The starting design was a 120-residue nanobody against a TIGR01244 family phosphatase from Hyphomicrobiales. All structures and changes in binding described here were computed, not measured.

Target sequence: MDLKPLDDRVSVSGQVAPGEIGEIARRGFTTLICNRPDGEAPGQPRFEEIAEQAREAGMEAVFLPVTGATLGPAAARQFADAIGRSDGPVLAYCRTGTRSTALWTLSRLMEGDPKDRLRESTARAGYDMSGLLDNA

Starting nanobody: ELQLVESGGGLVQAGGSLTVSCAASGDTISNYLMGWSRQAPGKERELVAEINPLNVTDYADTVKGRFTISRDNAKNTLYLQMNSLKPEDTAMYYCAAETLSSGGGAYDHWGQGTQVTVSG

This is the structural model for those sequences.
Amino acid sequence: MDLKPLDDRVSVSGQVAPGEIGEIARRGFTTLICNRPDGEAPGQPRFEEIAEQAREAGMEAVFLPVTGATLGPAAARQFADAIGRSDGPVLAYCRTGTRSTALWTLSRLMEGDPKDRLRESTARAGYDMSGLLDNA
Amino acid sequence: ELQLVESGGGLVQAGGSLTVSCAASGDTISNYLMGWSRQAPGKERELVAEINPLNVTDYADTVKGRFTISRDNAKNTLYLQMNSLKPEDTAMYYCAAETLSSGGGAYDHWGQGTQVTVSG
Repeated sequence: MDLKPLDDRVSVSGQVAPGEIGEIARRGFTTLICNRPDGEAPGQPRFEEIAEQAREAGMEAVFLPVTGATLGPAAARQFADAIGRSDGPVLAYCRTGTRSTALWTLSRLMEGDPKDRLRESTARAGYDMSGLLDNA
Repeated sequence: ELQLVESGGGLVQAGGSLTVSCAASGDTISNYLMGWSRQAPGKERELVAEINPLNVTDYADTVKGRFTISRDNAKNTLYLQMNSLKPEDTAMYYCAAETLSSGGGAYDHWGQGTQVTVSG
């Protein structure tokens, strides 16, 4: 399990397995956000299965699927709203973490965070958001 | 209706570089999710790279760090720059677009493909 912090509240990762939910909860995460539509790959856990495990471990589970086609300001606002409702740290995931990172980046841009800080944070996490940031 | 035509494939030695192009006509590509997929003989089609209207890119793990997807909106053309090529990169490479934003990530327009063969 490879979790990448973006800031003090939000971390991202690739696909989460149902068996990893207990450890995620023990690390202090209180909300799990799924940015991956069901059915993208064979053997992909359904969100419903992940959400059941999250709830059993005392976490909230939020389904906010995006593709590259639907990733934009409206989805970023919903992403920010989910983070704001969380009582503690948030883990967001998709296939590789890229879409979740892009949603975070766009949400922070909309809040006025400096581009240089966002570039540094996402690069440190292993994600290249330069395409998004250079055109914002 | 959007039409996609790939070009630039060919034979290249392992360790070499190649750029494939996808010329689009009939519609502009700037507002669509665009991607490159590949299919080797006897293998399933594999998404290699994609770029969305906000220039967010994503890559298959097998090509990350070696391949770069880009788009030139003035030329209505999508590119895939392939570096450090390996024999396992040998495949037919297809340009694709998702024009019907259903939220399912389904590419609905495809080119005919361009063959990339990596020897050595």

Numbering runs sequentially along each chain, not by an antibody scheme. The nanobody sat on the target mainly through CDR2. Its Leu54 lay against target Leu71 and Leu132, Asn55 against target Gly131, and Val56 against target Ala102 and Leu132. Binder Asn52 hydrogen-bonded to the backbone of target Gly68, in a loop where CDR1 Leu33 met Gly68 and Ala69. Binder Asp58 formed a salt bridge with target Arg95 and hydrogen bonds with Thr96 and Thr98, while the backbone of binder Tyr59 also bonded to that arginine.

Each trial altered the best design so far, called the parent.

## Trial 1: N52S

When introduced into this binder, N52S had essentially no effect on predicted binding. The shorter serine still touched target Gly68 but lost the hydrogen bond to its backbone, suggesting that this bond was dispensable here. The swap was not kept.

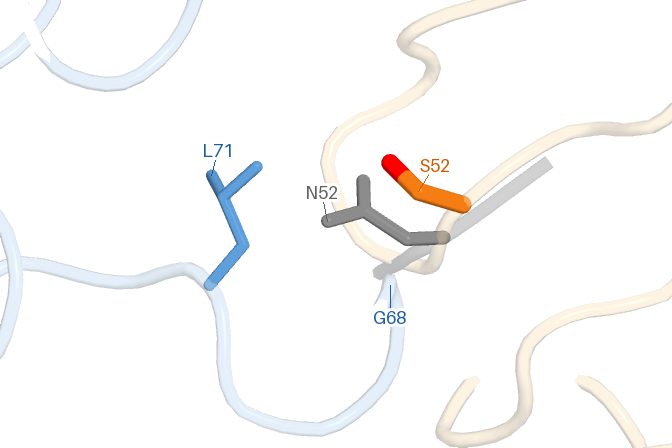
N52S beside target Gly68 and Leu71, with the old side chain gray, the new one orange and target residues blue. These views use one predicted model apiece and draw its polar contacts as dashes; the discussion ignores those that don't recur across predictions.

## Trial 2: E50Y

The predicted effect of E50Y was strongly unfavorable. Binder Glu50 had only grazed target Gly68, yet the variant could not be placed reliably on the target. A bulky ring may not fit there, though the contacts alone did not explain the loss.

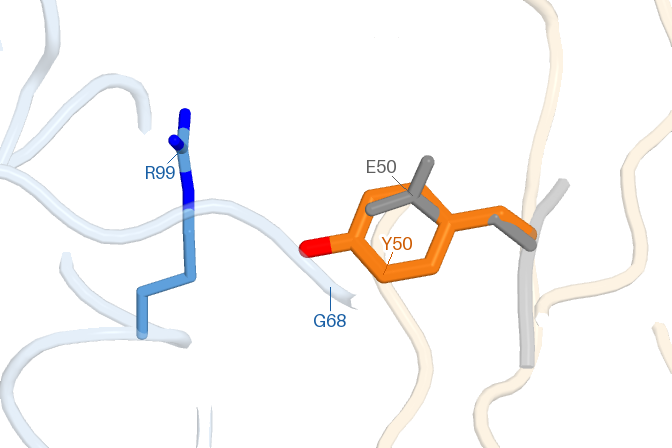
E50Y with target Gly68 and Arg99.

## Trial 3: L54E+V56G+D58E

With L54E+V56G+D58E, modelled binding was greatly weakened relative to the parent, and no dependable complex emerged. The swaps put a charge where leucine had met target Leu71 and Leu132, removed the side chain facing target Ala102, and lengthened the acid paired with target Arg95. Any of these could have contributed.

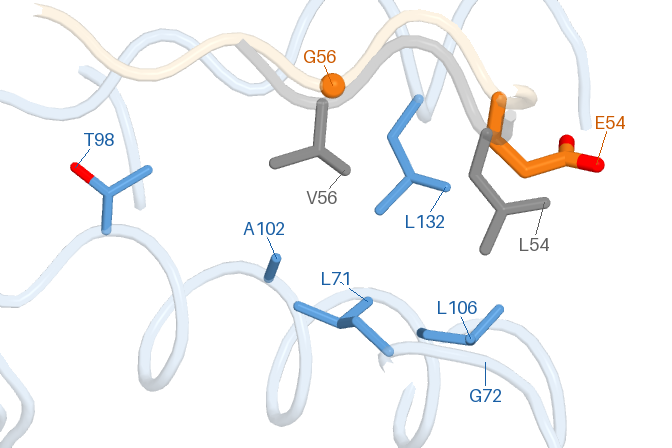
L54E and V56G laid onto the parent's pose, with target Leu71, Ala102 and Leu132.

## Trial 4: D58N+S101T

Edited by D58N+S101T, the nanobody was expected to bind far less strongly. Its placement became uncertain. Asparagine lacks the charge that paired binder Asp58 with target Arg95, a plausible cost, but the swap at binder Ser101, which had brushed target Ala69, was not tested separately.

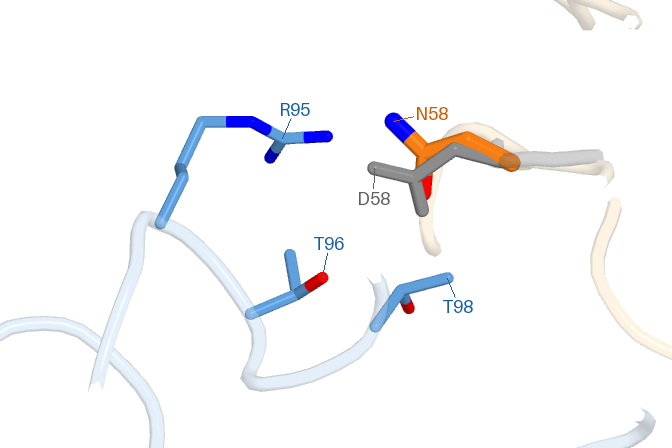
D58N with target Arg95, Thr96 and Thr98.

## Trial 5: E50S+N52G+G103K

What E50S+N52G+G103K did to predicted binding was reduce it sharply, leaving no trustworthy pose. Two binder side chains near target Gly68 were cut back, and a long, charged lysine replaced a glycine that had skimmed target Pro37, Thr67 and Thr70. Lost support and added crowding were both possible causes.

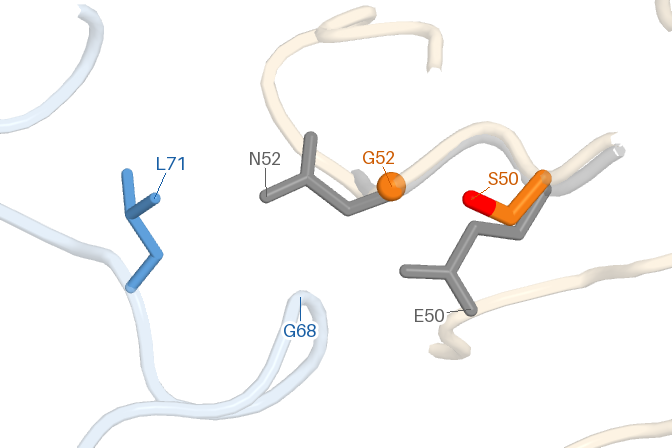
N52G and E50S with target Gly68 and Leu71.

## Trial 6: N52L+L54N

The N52L+L54N variant underperformed the parent by a wide computed margin, with no clear binding arrangement. Leucine could not supply binder Asn52's side-chain hydrogen bond to target Gly68, although trial 1 had tolerated that loss. Polar asparagine at binder position 54 probably suited target Leu71 and Leu132 poorly, but neither swap was isolated.

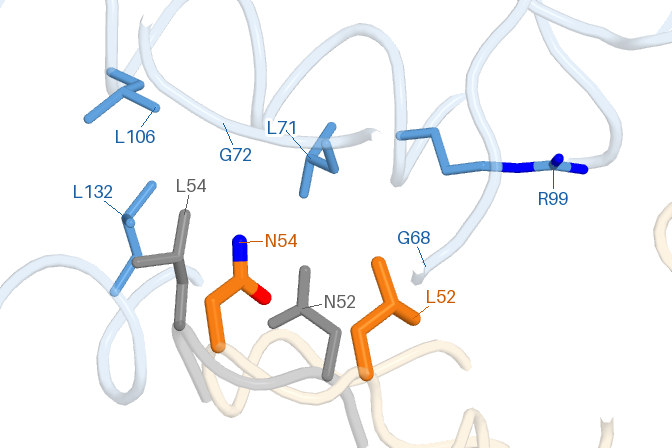
L54N and N52L with target Gly68, Leu71 and Leu132.

## Trial 7: N55D+T57D+G105E

Introducing N55D+T57D+G105E left predicted binding about the same. Binder Asp55 kept the contact with target Gly131, Asp57 only grazed target Thr98 and Asp128, and Glu105 rested against target Thr67 more fully than glycine had. The backbone of binder Pro53 gained a hydrogen bond to target Asn135. These additions brought no net benefit, so the starting design remained the parent.

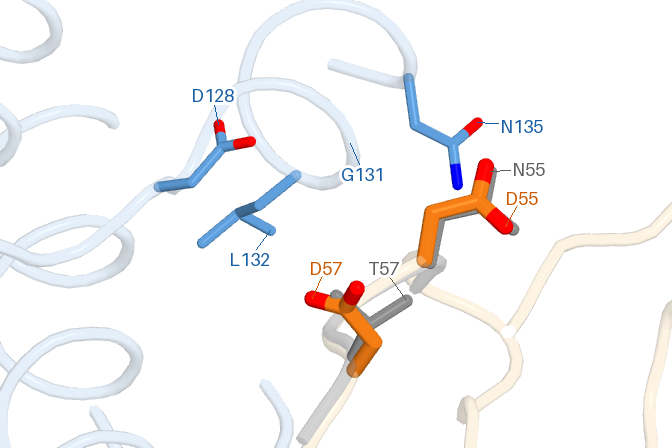
N55D and T57D with target Asp128, Gly131, Leu132 and Asn135.

## Trial 8: L54F

The effect of L54F was favorable for predicted binding. Where leucine had touched target Leu71 and Leu132, the ring lay on target Gly72 and Pro73. Binder Val56 picked up target Leu71, and binder Leu100 met target Ala69. Glycine and proline offer good surfaces for a flat aromatic ring, which may explain the gain. This variant became the parent.

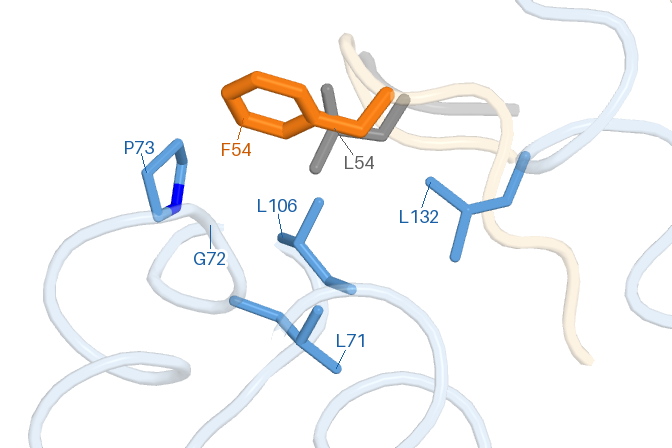
L54F with target Leu71, Gly72, Pro73 and Leu132.

## Trial 9: E50N+N55Y

With E50N+N55Y, computed binding was weakened relative to the parent. Binder Tyr55 reached target Asn135 as well as Gly131, while binder Asn50 lost glutamate's faint contact with target Gly68. These small changes did not account for the decline.

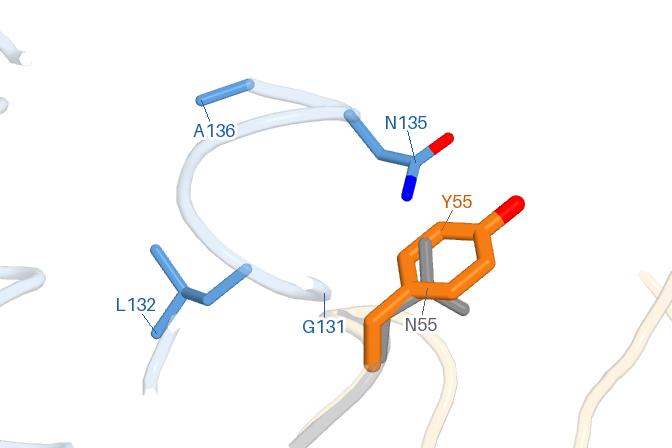
N55Y with target Gly131, Leu132, Asn135 and Ala136.

## Trial 10: N55G+E98I

Edited by N55G+E98I, the nanobody was predicted to bind about as strongly as the parent. Binder Gly55 traded contact with target Gly131 for a backbone-to-backbone hydrogen bond with target Leu132. Binder position 98 lost its light touch on target Ala69, and binder Tyr59 lost its bond to target Arg95. Gains and losses may have cancelled, and the parent stayed.

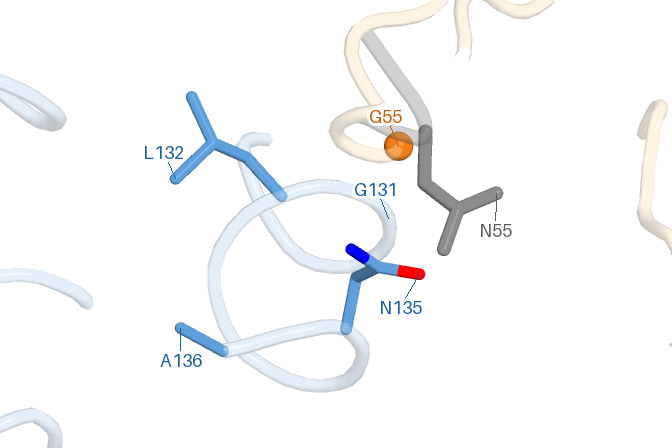
N55G with target Gly131, Leu132, Asn135 and Ala136.

## Trial 11: L33M+V56F

The L33M+V56F variant reduced modelled binding. Binder Met33 kept leucine's contacts. Binder Phe56 added target Gly68, Thr98 and Arg99 but gave up Leu132. Elsewhere, binder Tyr59 lost its bond to target Arg95, and binder Leu100 left target Ala69. The larger side chains may have nudged the surrounding interface out of place.

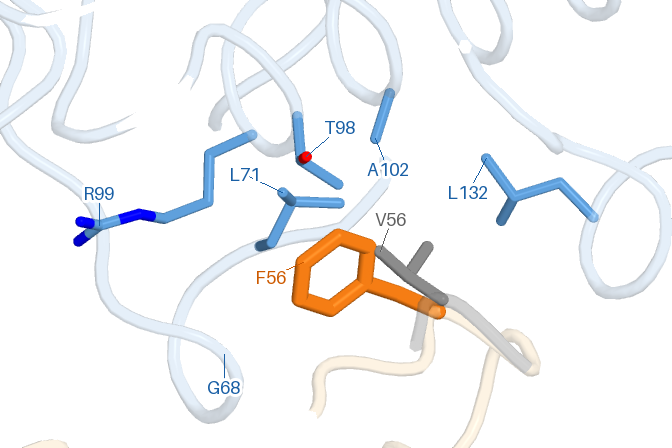
V56F with target Gly68, Leu71, Thr98, Arg99, Ala102 and Leu132.

## Trial 12: F54T

In the predictions, F54T fell far short of the parent and could not be positioned with confidence. Small, polar threonine presumably could not replace the ring over target Gly72 and Pro73. This single swap pointed to a need for hydrophobic bulk at binder position 54, consistent with the variants carrying glutamate or asparagine there.

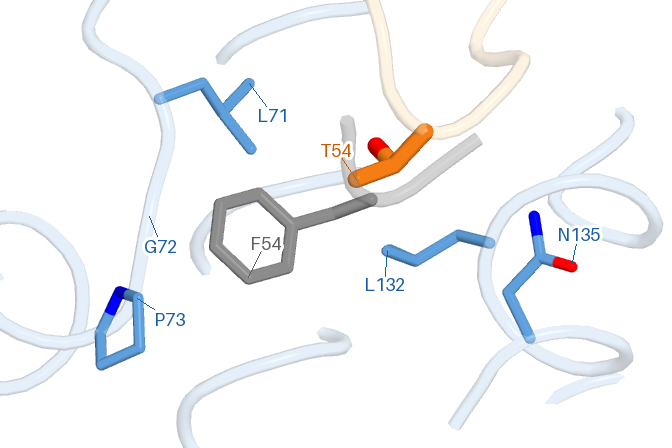
F54T with target Leu71, Gly72, Pro73 and Leu132.

## Trial 13: N55G+L100Y

When introduced together, N55G+L100Y improved predicted binding. Binder Gly55 again bonded to the backbone of target Leu132. Where binder Leu100 had met only target Ala69, tyrosine lay along Ala69, Thr70 and Leu71 and hydrogen-bonded to the Leu71 backbone. Binder Ser101 gained a backbone-to-backbone bond with target Ala69, and binder Arg71 a hydrogen bond to target Asn135.

Tyrosine can both cover a loop and bond to its exposed backbone, which probably helped, although neither swap was tried alone. Both were carried forward.

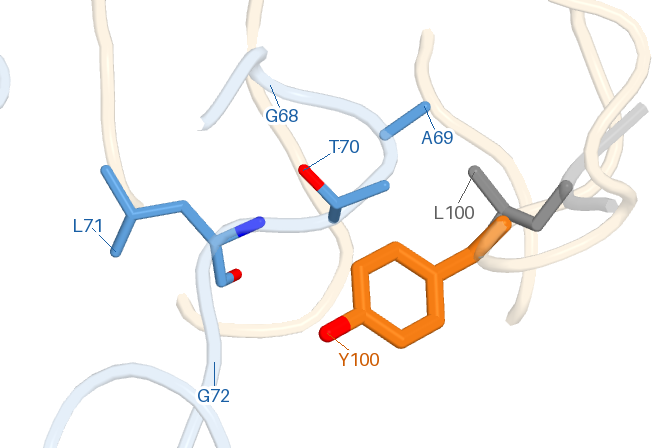
L100Y with the target stretch from Gly68 to Gly72.

## Trial 14: T99P+A106G+Y107F

The computed effect of T99P+A106G+Y107F was favorable for binding. None of these CDR3 positions touched the target consistently before or after, so direct contacts did not explain it. Proline restricts a backbone and glycine frees it, and the set may have helped shape the loop bearing binder Tyr100. All three swaps were kept.

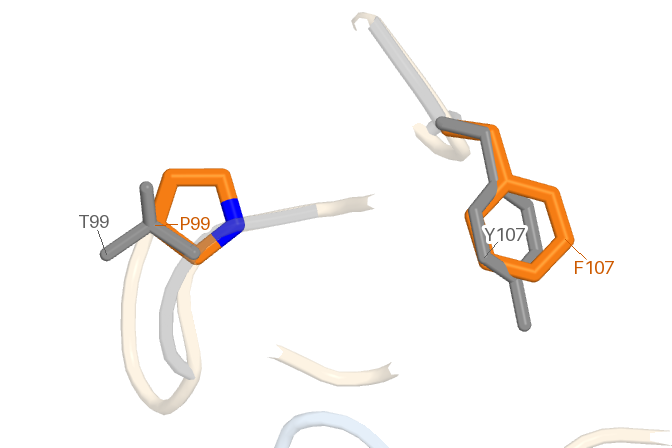
T99P and Y107F, with no target residue near enough to be drawn.

## Trial 15: N52A+G55N+S101D

With N52A+G55N+S101D, predicted binding was much weaker than the parent's, and no reliable complex was found. In the parent, binder Asn52 bonded to the backbones of target Gly68 and Leu71, which an alanine side chain cannot do. Binder Gly55 and Ser101 made backbone bonds to target Leu132 and Ala69, respectively, which the new side chains may have disturbed. The loss could not be assigned to one swap.

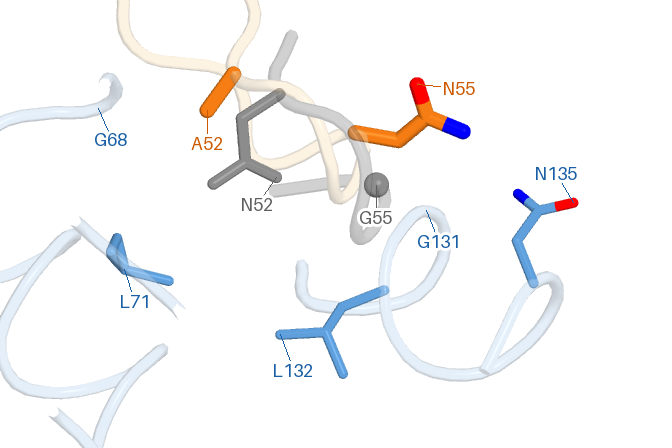
G55N and N52A with target Gly68, Leu71, Gly131, Leu132 and Asn135.

## The resulting design

The best design came from trial 14 and carried L54F+N55G+T99P+L100Y+A106G+Y107F. It was predicted to bind far better than the start, with a confidently modelled interface.

Final nanobody: ELQLVESGGGLVQAGGSLTVSCAASGDTISNYLMGWSRQAPGKERELVAEINPFGVTDYADTVKGRFTISRDNAKNTLYLQMNSLKPEDTAMYYCAAEPYSSGGGGFDHWGQGTQVTVSG

Binder Tyr100 now hydrogen-bonded to the backbones of target Thr70, Leu71 and Gly72, and the backbone of binder Phe54 bonded to target Asn135. The salt bridge to target Arg95 came from framework Asp61, while binder Asp58 simply rested against target Thr98.

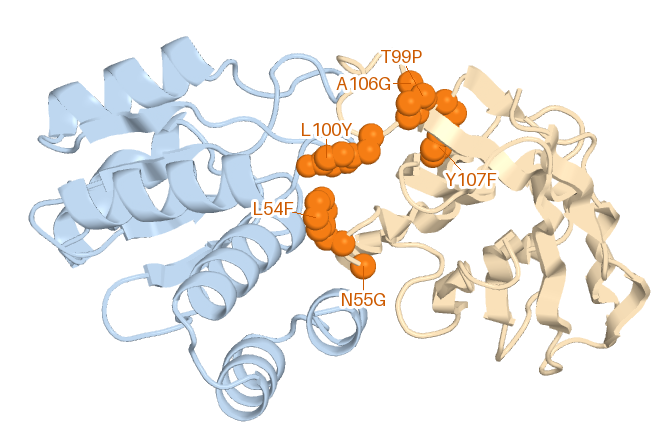
The whole final complex, with the target pale blue, the binder pale orange and side chains that differ from the start as orange spheres.

## What this target wants

The predictions favored a binder that held the target's Gly68 to Pro73 stretch while also engaging the helix at Leu132. In CDR2, that meant a large hydrophobic residue at position 54, with phenylalanine the best tried, alongside a compact Val56. The best design also reached the target backbone through Asn52, Gly55, Tyr100 and Ser101, kept an acidic side chain near target Arg95, and gained from a set of CDR3 swaps with no direct contact.

The predictions argued against small or polar residues at binder position 54 and tyrosine at 50. Every other variant altering binder Glu50, Val56 or Asp58 also lost ground, though always with accompanying swaps. Added acids at the margins brought no gain, and extra contacts alone did not ensure better predicted binding.